Antibody Fv variants against a putative Ruminococcus phage protein

Target, a putative phage protein (predicted DNA packaging) from Ruminococcus: MELSLIKQFLKVDFDDDDNIIELMADVATDYINAAVGSCNYEDARVRLLALVIITELYEKRSYSVEKAGVKAQYTIRSIIAQLQAEQEMTDDEA

Starting Fv, with residues numbered sequentially along each chain: VH: QVQLQESGPGLVKPSQTLSLTCSFSGFSLSTPGVAVGWIRQPSGKGLEWLAYINYDDDKPYNPSLKSRLTISKDTSKNQVSLKITSVTAADTAVYFCARLKGSSFAYWGQGTLVTVSS VL: DIQMTQSTSSLSASVGDRVTITCRASQRISKLLAWYQQKPGKAVKLLIYYTSTLQSGVPSRFSGSGSGTDYTLTISSLQQEDFATYFCQQGYSTPWTFGQGTKLEIK

This is the structural model for those sequences.
């Protein structure tokens, strides 16, 4: 996911935090991969999940997804549950 | 061109409220991603984080001091204020404000000494 | 609260020396470690964040490394202007906490 898209979503128009935002994007990717496994980052739900995580980390100046606010946690868990359910169906077809 | 400057009373009596102002230039607290924090340093001692205020008005405080601290901002004046109630000699320190970068402090003011003495 | 320990409070060195300053966290901090330089009468300066990323305008002789609980700041060839006090800071969990400082003095 391009840094410029992330910054548009965050509404950040300066460059000072670029390295920090990239770090938070890496944390988000690691979290999603751990929760769902290897997934398609062209999937709109996966992209939205990453952006929700990055936004929460950035607003809270936090590097732990488990410390996200209640509304963010609900959204994150809901999308993860949908992706996990679909992945289990796909794996069973093999 | 990012600059921050602290101002404070210099001398405060025990039990009174200490009020500090951070005036800054080169950025705005209305800008998403921007935050200003307060750090203090007692003479010859280490640094202690006190609080920060985020662009969206989130206001994390150091839990050890939370009951005595109030942070606020005036975005139109480019100012952040910190109040510490019920001060004692333990509150004697140099007080710094700083602009955040993630969870680090990228740009600092020169600091202002506050002495609590009867 | 995460305690940050700089076991050396004072270190003597000469211009041109390679200097290493250490910092230990009481628990893992996921490389969310910053280094600061403080000189009397001057604003505190951020040198390094996220363990090893150099802040803009900081000379390349400064470097950082570490992981888990153990972190280091290295000055590869000490200059006259580098004599100062150096603090580490964890940014992993609030309250954000600092080491007690290491004063680098002229030998």
């Amino acid at each position: 996911m391009e840094l410029s898209l992330i910054k548009q979503f965050l509404k950040v128009d300066f460059d000072d935090d670029d390295n920090i935002i990239e770090l938070m994007a890496d944390v988000a990717t690691d979290y999603i991969n751990a929760a769902v496994g290897s997934c398609n980052y062209e999937d709109a739900r996966v992209r939205l999940l990453a952006l929700v995580i990055i936004t929460e980390l950035y607003e809270k100046r936090s590097y732990s997804v488990e410390k996200a606010g209640v509304k963010a946690q609900y959204t994150i868990r809901s999308i993860i549950a949908q992706l996990q359910a679909e992945q289990e169906m796909t794996d069973d077809e093999a | 061109q990012v600059q921050l400057q602290e101002s404070g009373p210099g001398l405060v009596k025990p039990s009174q409220t200490l009020s500090l102002t951070c005036s800054f230039s080169g950025f705005s607290l209305s800008t998403p991603g921007v935050a200003v924090g307060w750090i203090r340093q007692p003479s010859g001692k280490g640094l202690e984080w006190l609080a920060y205020i985020n662009y969206d008005d989130d206001k994390p405080y150091n839990p050890s001091l939370k009951s005595r601290l109030t942070i606020s901002k005036d975005t139109s004046k480019n100012q952040v204020s910190l109040k510490i109630t019920s001060v004692t000699a333990a509150d004697t320190a140099v007080y710094f404000c700083a602009r955040l970068k993630g969870s680090s402090f990228a740009y600092w003011g020169q600091g202002t000494l506050v002495t609590v003495s009867s | 609260d995460i305690q940050m320990t700089q076991s050396t409070s004072s270190l003597s060195a000469s211009v041109g020396d390679r200097v290493t300053i250490t910092c230990r966290a009481s628990q893992r901090i996921s490389k969310l470690l910053a280094w600061y330089q403080q000189k009397p009468g001057k604003a505190v300066k951020l040198l390094i964040y996220y363990t090893s990323t150099l802040q803009s305008g900081v000379p390349s002789r400064f470097s950082g490394s570490g992981s888990g609980t153990d972190y280091t700041l290295t000055i590869s060839s000490l200059q006259q202007e580098d004599f100062a006090t150096y603090f580490c800071q964890q940014g992993y969990s609030t309250p954000w906490t600092f080491g007690q400082g290491t004063k680098l003095e002229i030998k």

All structures and binding effects here are predicted by computation, not measured in a laboratory.

1. If we make heavy-chain P32S and D58N plus light-chain Y92M, do we lose predicted affinity? Heavy-chain P32 rests against target K11, heavy-chain D58 forms a salt bridge with target K60, and light-chain Y92 has no lasting contact. Result: Yes, predicted affinity falls sharply. No reliable binding arrangement emerges, so contacts cannot explain the loss. The starting Fv remains the template, the best design so far, on which each variant is built.

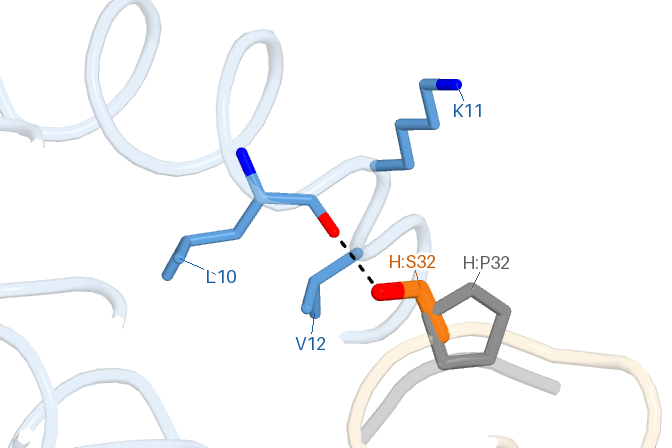
Heavy-chain P32S near target L10, K11 and V12, with the old side chain gray, the new one orange and target residues blue. The close-ups each come from a single predicted structure, whose polar contacts are dashed; some don't hold up in repeat predictions, and the text doesn't count them.

2. Assuming the variant with heavy-chain R99G and Y107H plus light-chain S93R were built, would it beat the template at binding? Both heavy-chain residues graze target D16, the arginine also brushes target F14, and the serine just reaches target K67. Result: Probably not; it is predicted to fall short. Its placement on the target is uncertain, leaving the cause open.

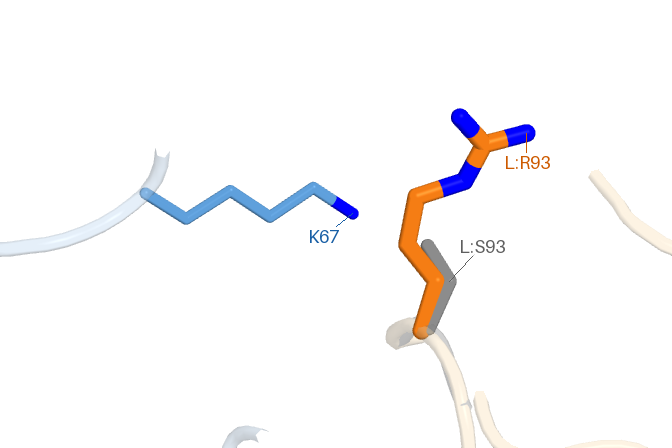
Light-chain S93R near target K67, overlaid on the template's pose.

3. Would heavy-chain S103N with light-chain S93P likely compromise the binder's hold? The heavy-chain serine lightly touches target R61 and Y63, and the light-chain serine grazes target K67. Result: Yes, the predicted hold weakens greatly. No dependable complex is found. A larger side chain or a proline-stiffened loop could be responsible.

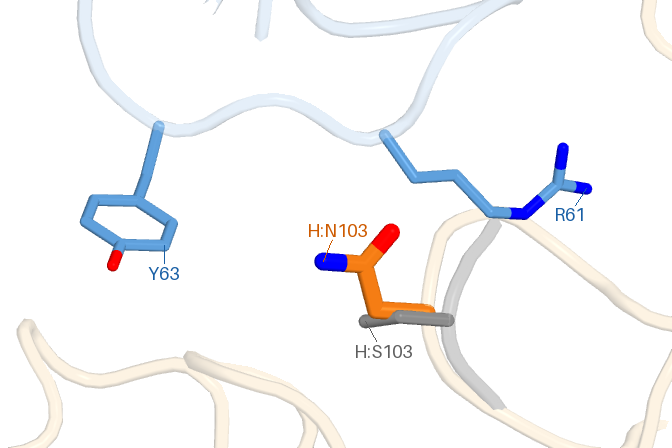
Heavy-chain S103N beside target R61 and Y63.

4. Hypothetically, would heavy-chain P32M and S103V plus light-chain W96E make binding worse or better? The proline lies against target K11, the serine brushes target R61 and Y63, and the tryptophan rests on target R61. Result: Worse, by prediction. The new contacts are unresolved, though glutamate, despite its complementary charge, may not replace an aromatic face against arginine.

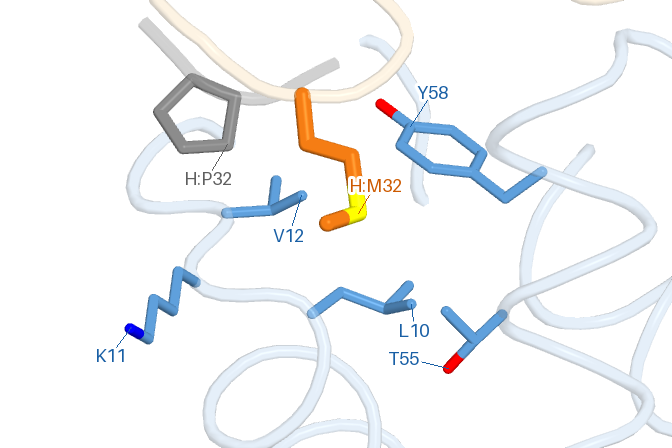
Heavy-chain P32M among target L10, K11, V12, T55 and Y58.

5. If we make heavy-chain P32S and D56N plus light-chain T53S, do we lose predicted affinity? The proline contacts target K11, the aspartate sits near the similarly charged target E59, and the threonine grazes target N19. Result: No, we gain a great deal of predicted affinity, and this variant becomes the template. Heavy-chain N56 hydrogen-bonds to target E59, while both new serines keep their predecessors' contacts. Heavy-chain S103 gains a hydrogen bond to target Y63, and heavy-chain N54 loses one to target R61. Trading charge repulsion for a hydrogen bond is a plausible reason, although no replacement is tested alone.

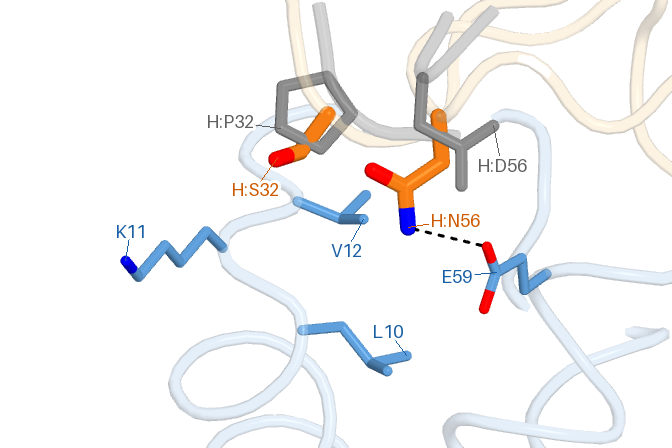
Heavy-chain P32S and D56N with target L10, K11, V12 and E59.

6. Assuming the variant with heavy-chain K101Y and light-chain S30W were built, would it outbind the template? The lysine lies against target D16, and the serine just reaches target L23. Result: Probably not; it is predicted to fall far short. The complex cannot be modelled with confidence. Losing a positive charge beside an acidic target loop may hurt, as may adding two bulky rings.

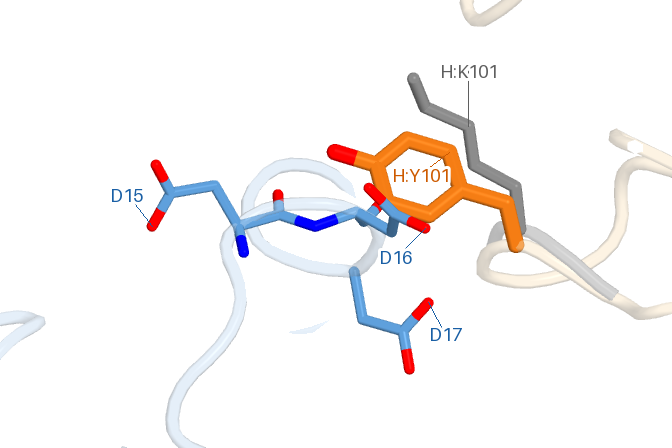
Heavy-chain K101Y near target D15, D16 and D17, overlaid on the template's pose.

7. Would heavy-chain D58I and R99G likely compromise the hold on the target? In the template, these residues form salt bridges with target K60 and D16, respectively. Result: Yes, the hold is predicted to loosen. The isoleucine only grazes target E59, and the glycine has no stable contact. Heavy-chain Y55 gains a hydrogen bond to target E59, which apparently does not make up for the lost charge pairs.

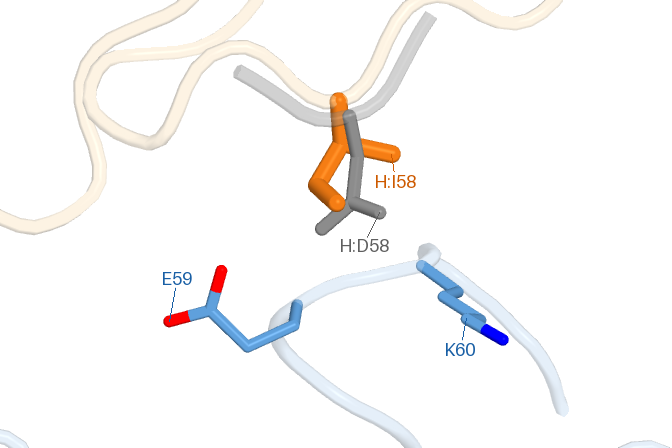
Heavy-chain D58I beside target E59 and K60.

8. Hypothetically, would heavy-chain G33M plus light-chain L32K and Y49S make this binder worse or better? The glycine's backbone hydrogen-bonds to target R61, the leucine nestles against target L23 and Y63, and the framework tyrosine brushes target N19. Result: Much worse, by prediction. No trustworthy arrangement emerges. Methionine may crowd the glycine's site, and lysine brings charge to a largely nonpolar contact.

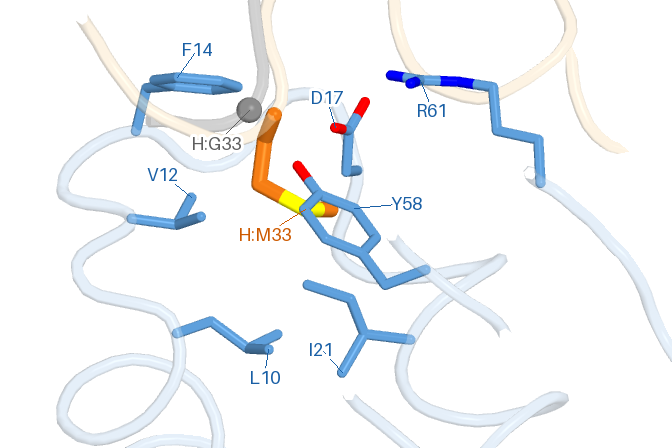
Heavy-chain G33M near target L10, V12, F14, Y58 and R61, overlaid on the template's pose.

9. If we make heavy-chain D58R and light-chain Y50L, do we lose predicted affinity? The aspartate pairs with target K60, and the tyrosine in CDR-L2 leans on target N19. Result: Yes, predicted affinity falls. The arginine touches target K60, and the leucine meets target N19 and I20. Heavy-chain T31 gains contact with target F14, and heavy-chain Y55 and K101 gain hydrogen bonds to target E59 and the target D16 backbone. However, heavy-chain R99 loses its salt bridge to target D16. That loss and the like charge beside target K60 may outweigh the additions.

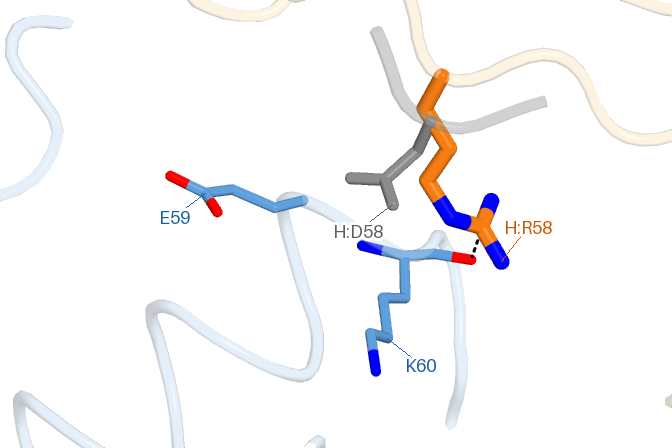
Heavy-chain D58R beside target E59 and K60.

10. Assuming the variant with heavy-chain A35G and D58N were built, would it beat the template at binding? The alanine grazes target R61, and the aspartate forms the salt bridge with target K60. Result: Most likely, yes; predicted binding improves, and this variant becomes the template. The glycine has no lasting contact, while the asparagine stays against target K60 and hydrogen-bonds to the backbone of target E59. Neither isoleucine nor arginine makes that bond, which may explain the difference. Still, heavy-chain D58N also appears in unsuccessful variant 1, so any benefit may depend on the accompanying residues.

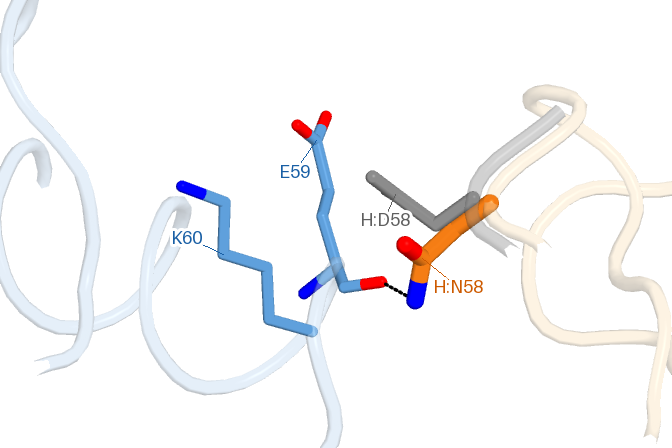
Heavy-chain D58N beside target E59 and K60.

11. Would heavy-chain G33F and L100P plus light-chain S30D likely compromise the binder's hold? The glycine's backbone bonds to target R61, the leucine brushes that same residue, and the serine grazes target L23. Result: Yes, the predicted hold suffers badly. The phenylalanine keeps the backbone bond and presses against target L10, V12, T55, Y58 and E59. The proline meets target R61, and the aspartate finds no steady partner. Heavy-chain T31 reaches target F14, but heavy-chain S32 leaves target K11 and heavy-chain S103 loses its bond to target Y63. The ring or the proline may displace the loops, costing more than the added packing provides.

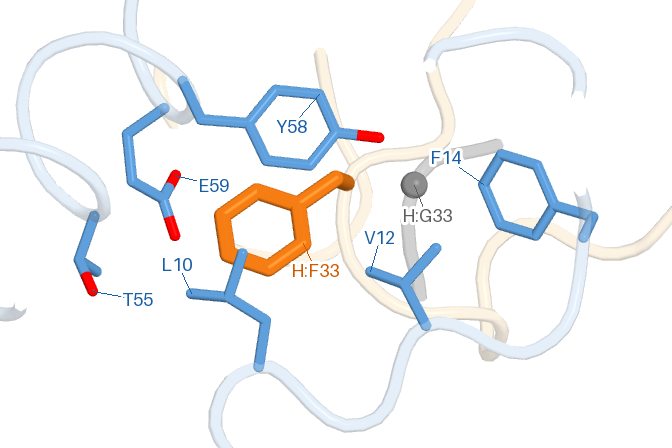
Heavy-chain G33F among target L10, V12, F14, T55, Y58 and E59.

12. Hypothetically, would heavy-chain S103M with light-chain Y92V make binding worse or better? Both residues engage target Y63, the serine by a hydrogen bond and the tyrosine by packing. Result: Far worse, as computed. The binding geometry is uncertain, but the replacements remove a hydroxyl and a ring that probably help secure target Y63.

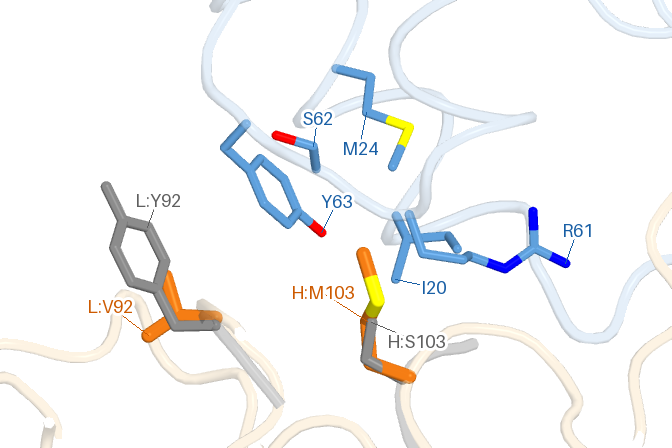
Heavy-chain S103M and light-chain Y92V with target I20, M24, R61, S62 and Y63.

13. If we make heavy-chain S103V and light-chain Y50H, do we lose predicted affinity? The serine hydrogen-bonds to target Y63, and the tyrosine rests on target N19. Result: Yes, predicted affinity drops steeply. The histidine still contacts target N19, while the valine sits against target I20 and R61. Valine has no hydroxyl, so the missing bond to target Y63 is a likely cause, though the smaller light-chain ring may contribute.

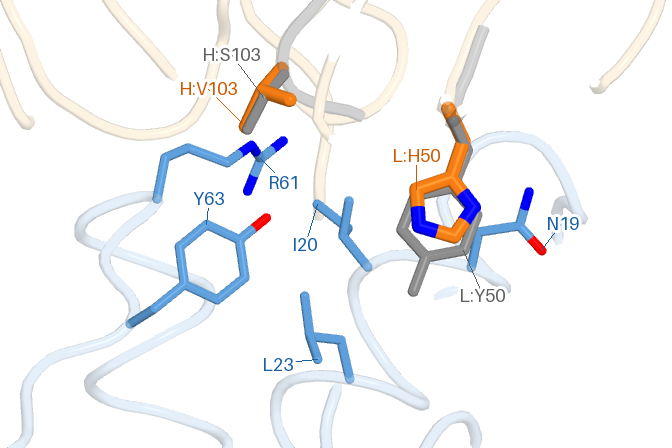
Heavy-chain S103V and light-chain Y50H with target N19, I20, L23, R61 and Y63.

14. Assuming the variant with heavy-chain N56Y and S103R plus light-chain Y92E were built, would it outbind the template? The asparagine touches and hydrogen-bonds to target E59, while the serine bonds to target Y63 and the tyrosine lies against it. Result: Probably not; it is expected to trail far behind. No convincing complex is found. Disturbing the partners of target E59 and Y63 together may remove too much support.

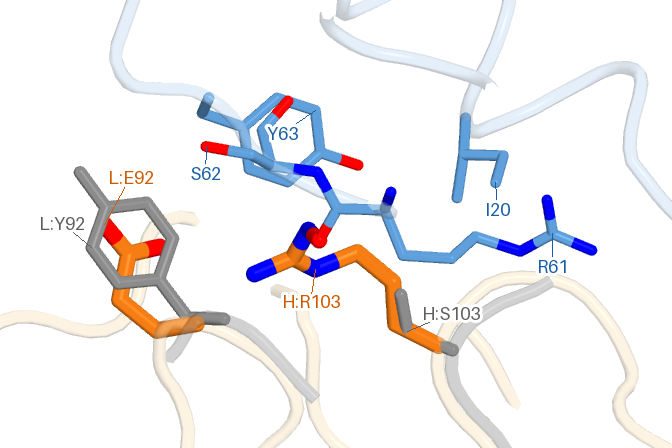
Heavy-chain S103R and light-chain Y92E with target I20, R61, S62 and Y63.

15. Would heavy-chain V34Y plus light-chain L32M and G91M likely compromise the hold on the target? The valine contacts target F14, the leucine meets target L23 and Y63, and the glycine grazes target Y63. Result: Yes, the predicted hold is much weaker. The tyrosine stays on target F14, light-chain M32 touches target I20 and Y63, and light-chain M91 only brushes target Y63. Heavy-chain S32 gains a bond to the target L10 backbone, heavy-chain K101 reaches target F14, and light-chain Y50 reaches target I20. Yet heavy-chain Y52 leaves target R61, and heavy-chain S103 loses its bond to target Y63, suggesting that the added bulk shifts the fit.

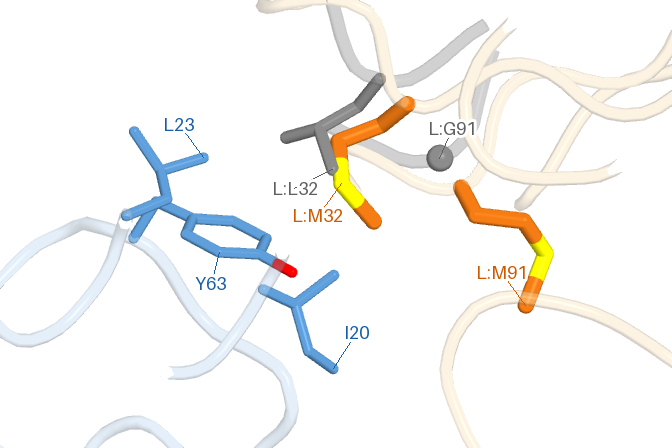
Light-chain L32M and G91M with target I20, L23 and Y63.

The best design is variant 10, carrying heavy-chain P32S, A35G, D56N and D58N plus light-chain T53S. It is predicted to bind far better than the starting Fv, with moderate confidence in its modelled interface.

Its sequence: VH: QVQLQESGPGLVKPSQTLSLTCSFSGFSLSTSGVGVGWIRQPSGKGLEWLAYINYNDNKPYNPSLKSRLTISKDTSKNQVSLKITSVTAADTAVYFCARLKGSSFAYWGQGTLVTVSS VL: DIQMTQSTSSLSASVGDRVTITCRASQRISKLLAWYQQKPGKAVKLLIYYTSSLQSGVPSRFSGSGSGTDYTLTISSLQQEDFATYFCQQGYSTPWTFGQGTKLEIK

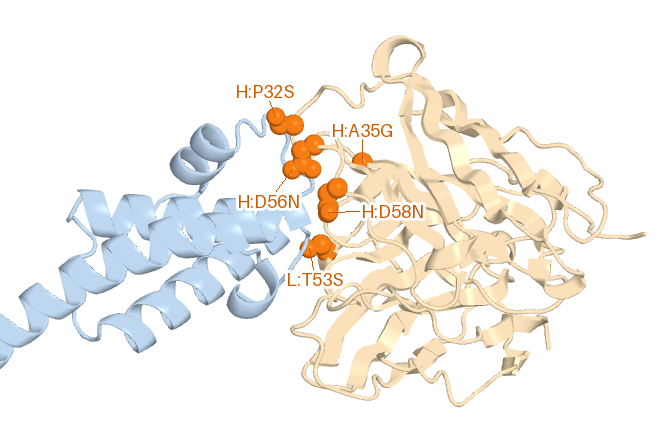
The final complex, with the target pale blue, the binder pale orange and side chains that differ from the start as orange spheres.

Against this target, the predictions favor neutral, hydrogen-bonding side chains in CDR-H2: heavy-chain N54, N56 and N58 all bond to target E59 or its backbone. They also favor a small hydroxyl-bearing residue at heavy-chain 103 facing target Y63, supported by aromatic light-chain Y92 and nonpolar light-chain L32. Target R61 is held by the backbones of heavy-chain G33 and G102 and the ring of heavy-chain Y52. Around these, heavy-chain S32, V34 and K101 meet target K11, F14 and D16, respectively, and light-chain Y50 meets target N19.

The predictions disfavor an acid at heavy-chain 56, isoleucine or arginine at heavy-chain 58, bulk at heavy-chain 33, and every replacement tried at heavy-chain 103. Because replacements always come in groups, these preferences are inferences. Overall, the predictions favor preserving compact, well-matched polar contacts over adding packing with larger side chains.